Interviewer: The target is a DUF1904 domain-containing protein, with this sequence: MPHIVFRGITTEQLKHISKPLVEELAEICECGTDNFTLELPSSTFVFNGEEIEAFPLIEVKWFERGQEIRNRFAKAITTYVMDFGLPEVEVVFTVFTESAYYINGKHCAS

The starting antibody Fv, numbered sequentially along each chain, is: VH: QVQLQQSGTELVMPGASVKMSCKASGYNILRYTIHWVKQRPGQGLEWIGSIFPKNGRISHNEKFKGKATLTVDESSSTAYMQLSSLTSEDSAVYFCSRQDRTTTLLDYWGQGTSVTVSS VL: DIVLTQSPAILSVSPGERVSFSCRASQNIDSLLHWYQQRTNESPRLIIKYASELESGIPSRFSGSGSGTDFTLSINSVESEDIADYYCQQSPKLPYTFGGGTKLELK

Predicted starting complex, target first:
Amino acid sequence: MPHIVFRGITTEQLKHISKPLVEELAEICECGTDNFTLELPSSTFVFNGEEIEAFPLIEVKWFERGQEIRNRFAKAITTYVMDFGLPEVEVVFTVFTESAYYINGKHCAS
Amino acid sequence: QVQLQQSGTELVMPGASVKMSCKASGYNILRYTIHWVKQRPGQGLEWIGSIFPKNGRISHNEKFKGKATLTVDESSSTAYMQLSSLTSEDSAVYFCSRQDRTTTLLDYWGQGTSVTVSS
Amino acid sequence: DIVLTQSPAILSVSPGERVSFSCRASQNIDSLLHWYQQRTNESPRLIIKYASELESGIPSRFSGSGSGTDFTLSINSVESEDIADYYCQQSPKLPYTFGGGTKLELK
């Protein structure tokens, strides 16, 4: 159920890497590729009172799988994004709580 | 107005080194990657490499590893490329270009520096 | 490395004619292909981005099409100021690579 939010790249770039990246991430997690959601929201970056250019900022929202898997996830995302020639990539992780995640009105903790 | 101003024409001897400059104005040089591109007469454009001034990260085309050295002087807003062990194959026009931070497009170009390696 | 092959090497046309430039990629690059114009003694100038998007300030007689491996730049009605070399460039993967170029000249 990883939900990956990309900022600071283009739709064309995300579409280009989406299949190979998800295939690699699914292997790392030992799960199906249908467990992944990729999102590219419209965003405005602001610093010191001014709009600034976006930069690659990727947020992985998931159920925790430990530091080793997290490192491999972050490395894979970073590699694919940097291959476009982007000079900096930030990857952050946000962990879901099972009792706070609902599908059709039912939470994931039984 | 974004401008990239490159240093002037170089006539150099084989085996020597040359260092050319690319002075940025109209924007914060720290925030954008500078790319270097080679163009030989009768041949197309060839990507040499890039440097991100904020953190010094360098990417090279493998073909130019050891040939081209990329640096930046933050205080003068100037990027540099040094070519070593010059041969006639290095006779070319060399461009610097600024890369857009998200699209990766090379949207601003310097006027080029011509290097001629004499026999 | 991704190889871009441009054809033909030279296009000779009369003013007002429609012309097309071909660029073929050695592997799928989706729409991550860009076109540059370079007039004699000038630096390259971006004209088409993402295969089909016209760069700001470029005349509407220029257009681009294609996806995957086959790409086309077109000029609907050539003007004398369009005489230049034209290059395609791919951006999905380092090292960036350019096509060999197509020279546009007047008859």

Designer: Every structure and binding outcome here is a prediction from modeled complexes, not a measurement.

Interviewer: Is heavy Arg57His + Thr104Trp something I'd regret ordering, binding-wise?

Designer: No, predicted binding improves. In CDR-H2, His57 keeps arginine's contact with target Met82 and adds Pro87. In CDR-H3, Thr104 lay against target Phe84 and Leu86, whereas Trp104 rests on Pro56, Leu86 and Pro87 and hydrogen-bonds to the Gly8 backbone. Heavy Thr102 loses its contacts with target Gly8 and Gln13, but heavy Arg101 gains a bond to the target's Ala54 backbone. Better nonpolar coverage may explain the gain, though neither replacement can take the credit alone. This design becomes the parent.

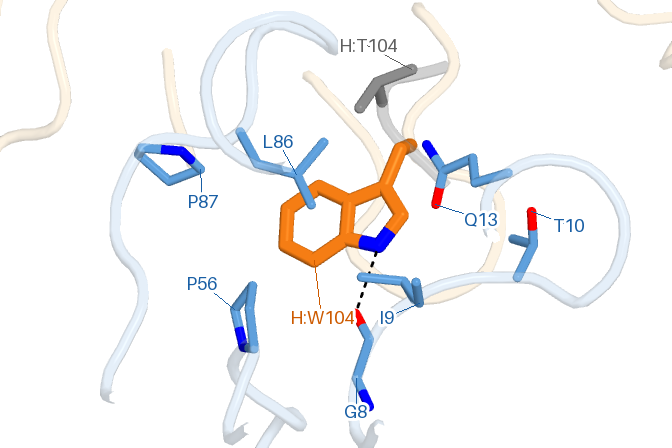
Heavy Thr104Trp near target Gly8, Pro56, Leu86 and Pro87, with the old side chain gray, the new one orange and target residues blue. The close-ups each come from a single predicted structure, whose polar contacts are dashed; a bond that most other predictions lack is treated as absent in the text.

Interviewer: Does heavy Arg101Gln disrupt the binder's association with the target?

Designer: Yes, severely, according to the prediction. Arg101 in CDR-H3 lies against target Glu53 and bonds to the Ala54 backbone. With glutamine, the model finds no reliable binding arrangement. This acidic region probably needs arginine's reach and positive charge, so it stays.

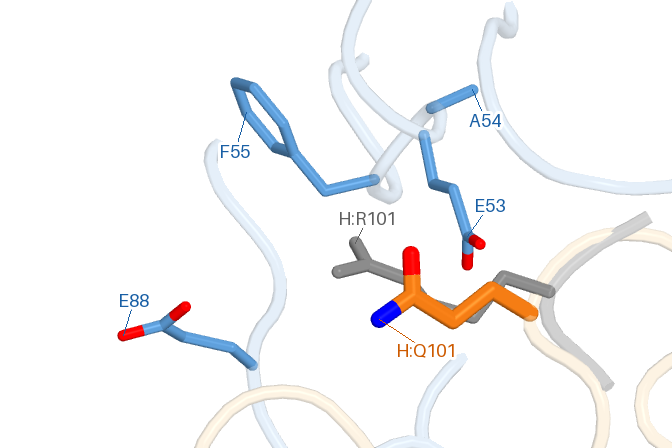
Heavy Arg101Gln with target Glu53, Ala54, Phe55 and Glu88.

Interviewer: Say what heavy Trp104Ser does to the interaction.

Designer: It loosens the modeled interaction. Serine hydrogen-bonds to target Gln13 and the Phe84 backbone, but gives up the Gly8 bond and the packing on Pro56, Leu86 and Pro87. Heavy Arg31 also loses a salt bridge to target Glu53. Small polar contacts seem a poor trade for a broad ring, and the parent keeps tryptophan.

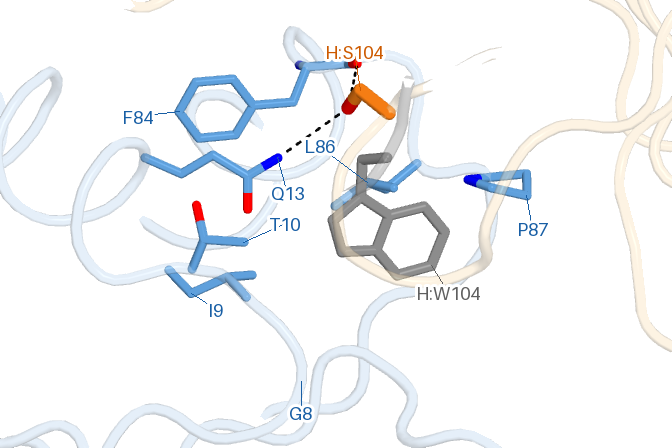
Heavy Trp104Ser with target Gly8, Gln13, Phe84, Leu86 and Pro87.

Interviewer: Would light Glu53Lys tighten or loosen the grip?

Designer: Tighten it, the model predicts. This CDR-L2 glutamate sits close to Glu12 on a target helix, pairing two negative charges. Lysine turns that likely repulsion into a salt bridge, and we carry it forward.

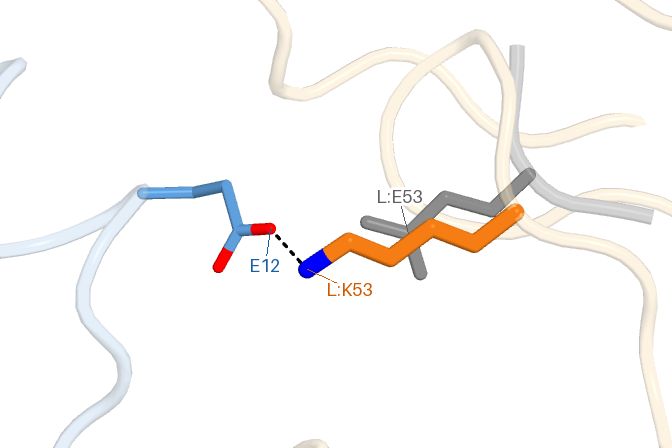
Light Glu53Lys beside target Glu12.

Interviewer: With that lysine in place, would I regret ordering heavy Trp104Ser?

Designer: Probably; predicted binding gets worse here too. Serine bonds to target Gln13, again sacrificing tryptophan's packing and Gly8 bond. Heavy Lys54 gains contact with target Glu88, while heavy Arg101 loses a salt bridge to it. Seeing the drop in both backgrounds strengthens the case for keeping Trp104.

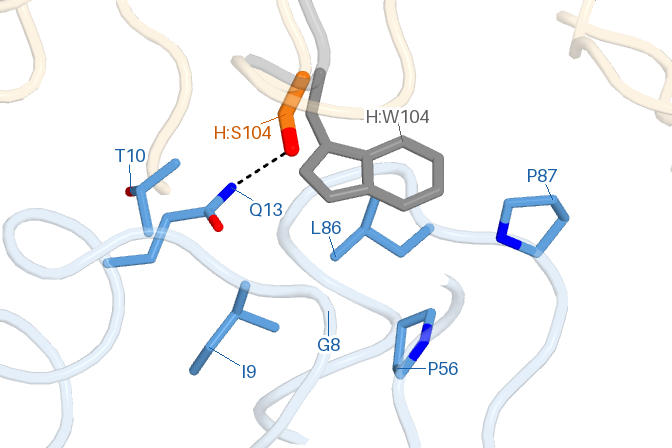
Heavy Trp104Ser with target Gly8, Gln13, Pro56, Leu86 and Pro87.

Interviewer: Does light Pro92Lys disrupt association?

Designer: Yes, predicted association suffers badly. Pro92 in CDR-L3 rests against target His16, and the lysine design cannot be placed with confidence. A long, charged side chain may be hard to accommodate there. The parent is unchanged.

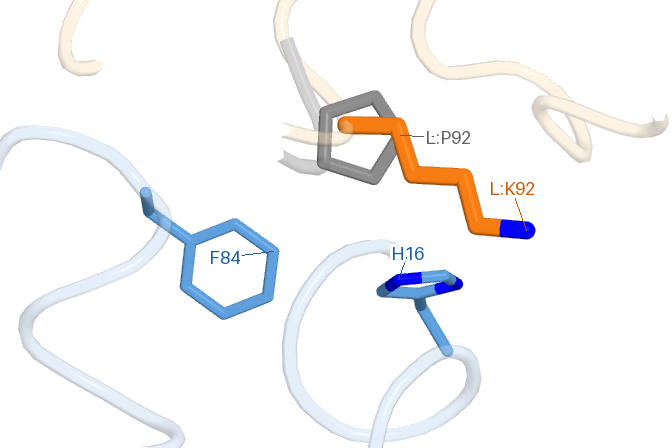
Light Pro92Lys near target His16 and Phe84.

Interviewer: What does heavy Phe52Tyr + light Asp30Gly do to the interaction?

Designer: It loosens the predicted interaction drastically. Heavy Phe52 in CDR-H2 lies on target Pro87 and Glu88, and light Asp30 in CDR-L1 hydrogen-bonds to target His16. The new design has no dependable pose. The added hydroxyl might crowd the contact, or glycine's missing side chain might matter, but I can't separate them. Neither is kept.

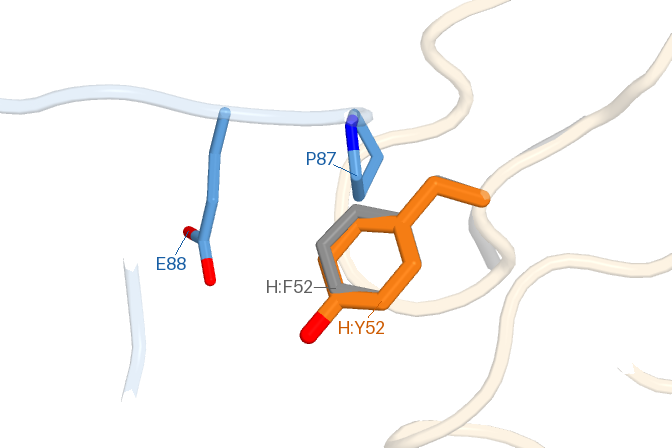
Heavy Phe52Tyr, laid onto the parent's pose, with target Pro87 and Glu88.

Interviewer: Would heavy Thr103Ser + light Asp30Arg tighten or loosen the grip?

Designer: Loosen it greatly, in the model, leaving the placement uncertain. Heavy Thr103 in CDR-H3 only grazes target Thr10. Arginine removes light Asp30's bonding group from beside target His16 and brings positive charge toward target Lys15 and Lys19. That makes it my suspect, although the pairing prevents a verdict. Both are dropped.

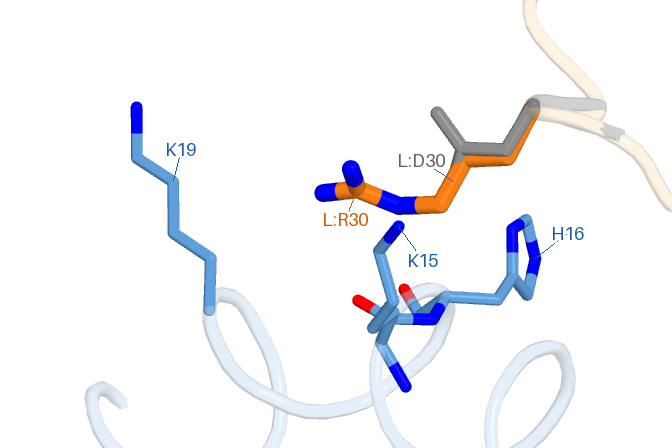
Light Asp30Arg, laid onto the parent's pose, with target Lys15, His16 and Lys19.

Interviewer: Is heavy His57Tyr an order I'd regret?

Designer: Not really; predicted binding is about the same. Tyrosine covers target Met82 and Pro87 just as histidine does, so either ring seems adequate. The parent keeps histidine.

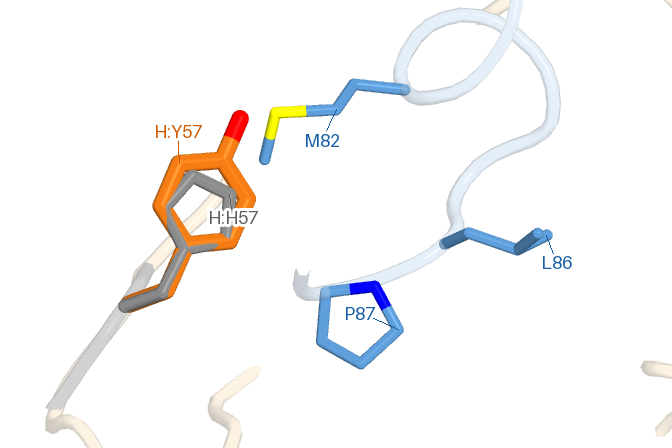
Heavy His57Tyr with target Met82, Leu86 and Pro87.

Interviewer: Does light Asp30Ser disrupt association?

Designer: No, the prediction is that it promotes association. Serine preserves the hydrogen bond to target His16 and also packs against it, while light Tyr96 gains contact with target Gly85. A small, neutral hydroxyl may let the loop settle closer, and the bond evidently needs no negative charge. This becomes the parent.

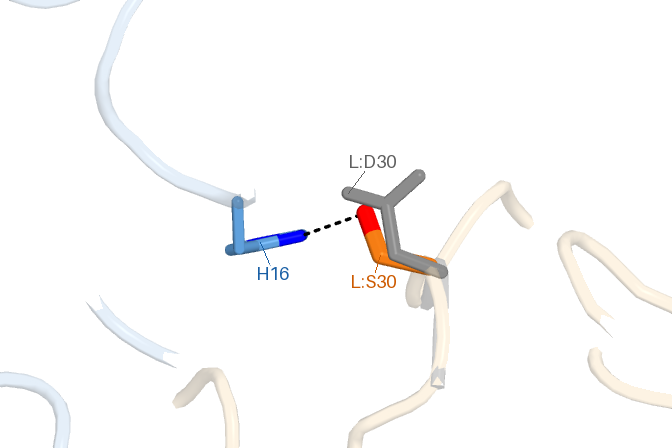
Light Asp30Ser beside target His16.

Interviewer: Say what heavy Gln99Met + light Tyr96Leu does to the interaction.

Designer: It sharply loosens the computed interaction, and no convincing pose emerges. Heavy Gln99 in CDR-H3 bonds to the target's Gly85 backbone. Light Tyr96 in CDR-L3 bonds to the target's Phe84 backbone and packs against Phe84 and Gly85. Neither new side chain can donate a hydrogen bond, which plausibly explains the loss, though their shares are unknown. Both originals stay.

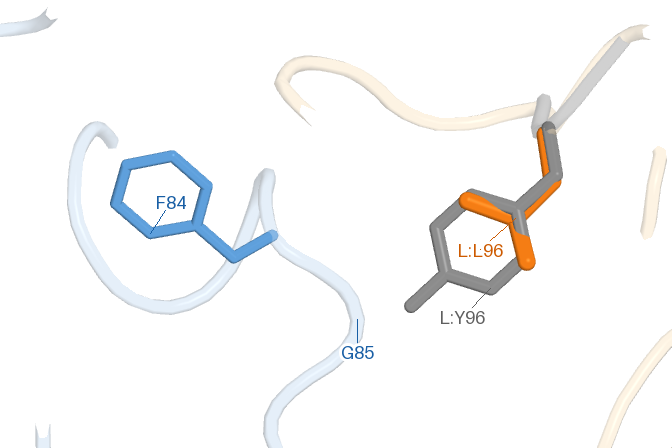
Light Tyr96Leu with target Phe84 and Gly85.

Interviewer: Would light Ser91Asp tighten or loosen the grip?

Designer: Loosen it, by the prediction. Ser91 in CDR-L3 only brushes target Phe84. Aspartate brushes target Asp83 as well, and heavy Gln99 loses its bond to the target's Gly85 backbone. Negative charge near Asp83 may unsettle this region, though such faint contacts make that tentative. Serine stays.

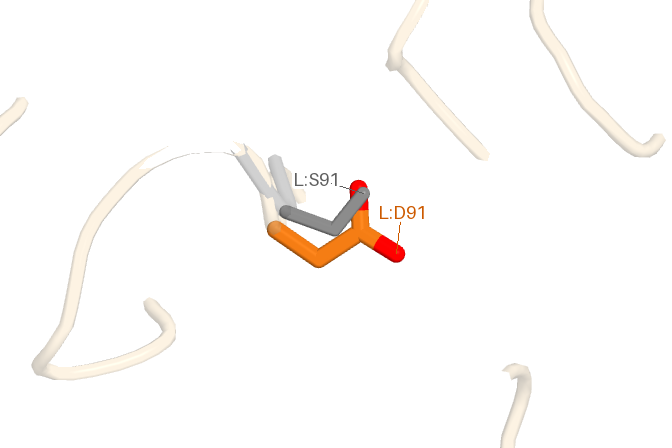
Light Ser91Asp, with no target residue close enough to be drawn.

Interviewer: Would I regret ordering light Lys93Tyr?

Designer: Probably; predicted binding gets much worse, without a trustworthy pose. Lys93 in CDR-L3 makes only glancing contact with target Asp83, which doesn't explain so large a drop. Lost charge attraction or the ring's bulk could contribute. We keep lysine.

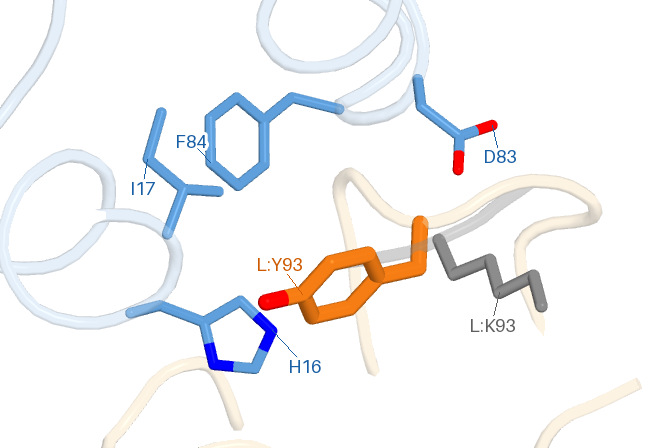
Light Lys93Tyr, laid onto the parent's pose, with target His16, Ile17, Asp83 and Phe84.

Interviewer: Does light Leu32Ile disrupt association?

Designer: No, modeled association is essentially unaffected. In CDR-L1, isoleucine retains leucine's packing on target Glu12, Gln13 and His16 but loses Phe84. That contact appears dispensable, but with nothing gained, leucine stays.

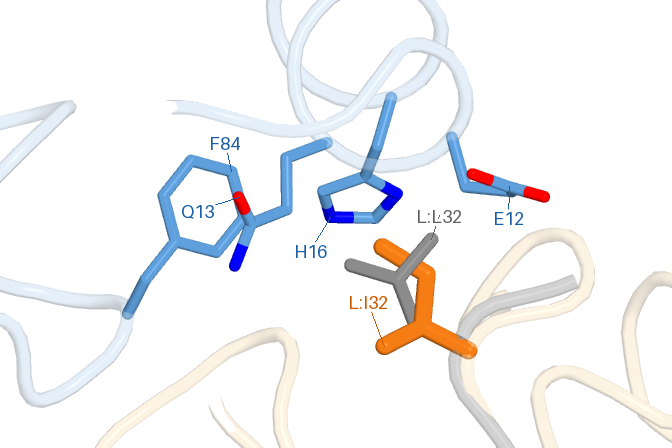
Light Leu32Ile with target Glu12, Gln13, His16 and Phe84.

Interviewer: And what does light Pro92Ala do to the interaction?

Designer: It tightens the predicted interaction and is kept. Alanine rests on target His16 just as proline does, so the contacts don't explain the gain. Removing proline's ring may relax the loop. Given the lysine result, staying small seems to matter too.

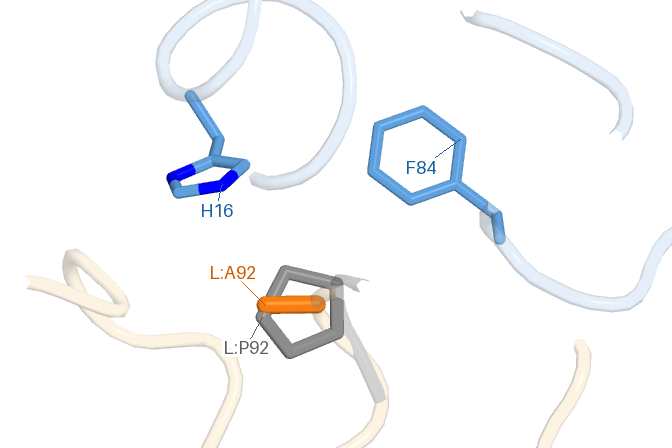
Light Pro92Ala near target His16 and Phe84.

Interviewer: Which design comes out best overall?

Designer: That one, which is predicted to bind far better than the start and has a confidently modeled interface. It carries heavy Arg57His + Thr104Trp and light Asp30Ser + Glu53Lys + Pro92Ala.

Its sequence is: VH: QVQLQQSGTELVMPGASVKMSCKASGYNILRYTIHWVKQRPGQGLEWIGSIFPKNGHISHNEKFKGKATLTVDESSSTAYMQLSSLTSEDSAVYFCSRQDRTTWLLDYWGQGTSVTVSS VL: DIVLTQSPAILSVSPGERVSFSCRASQNISSLLHWYQQRTNESPRLIIKYASKLESGIPSRFSGSGSGTDFTLSINSVESEDIADYYCQQSAKLPYTFGGGTKLELK

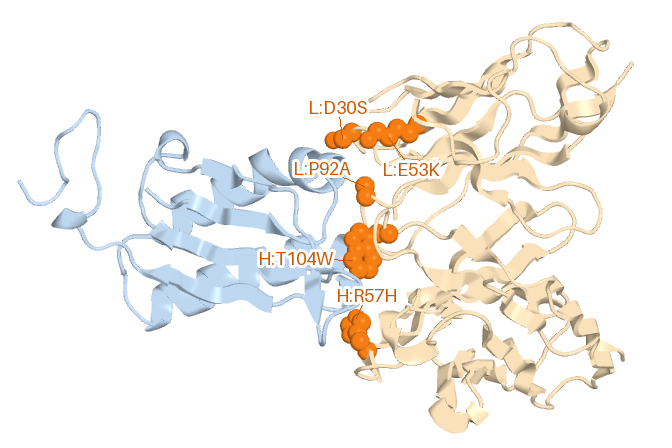
The whole final complex, with the target pale blue, the binder pale orange and side chains that differ from the start as orange spheres.

Interviewer: So what does this target want from a binder?

Designer: The predictions favor a large aromatic at heavy 104, covering target Pro56, Leu86 and Pro87, with either histidine or tyrosine at heavy 57 over target Met82. They favor positive charge facing the target's acids: heavy Arg101 near Glu53 and Glu88, and light Lys53 opposite Glu12. Around target His16 they prefer small side chains, serine at light 30 and alanine at light 92, with leucine or isoleucine at light 32.

Heavy Phe52 on target Pro87 and the backbone-binding heavy Gln99 and light Tyr96 look worth preserving, though the evidence comes only from paired replacements. The predictions argue against shrinking heavy 104 to serine, neutralizing heavy 101, putting acids at light 53 or 91, placing lysine at light 92, and trading light Lys93 for tyrosine.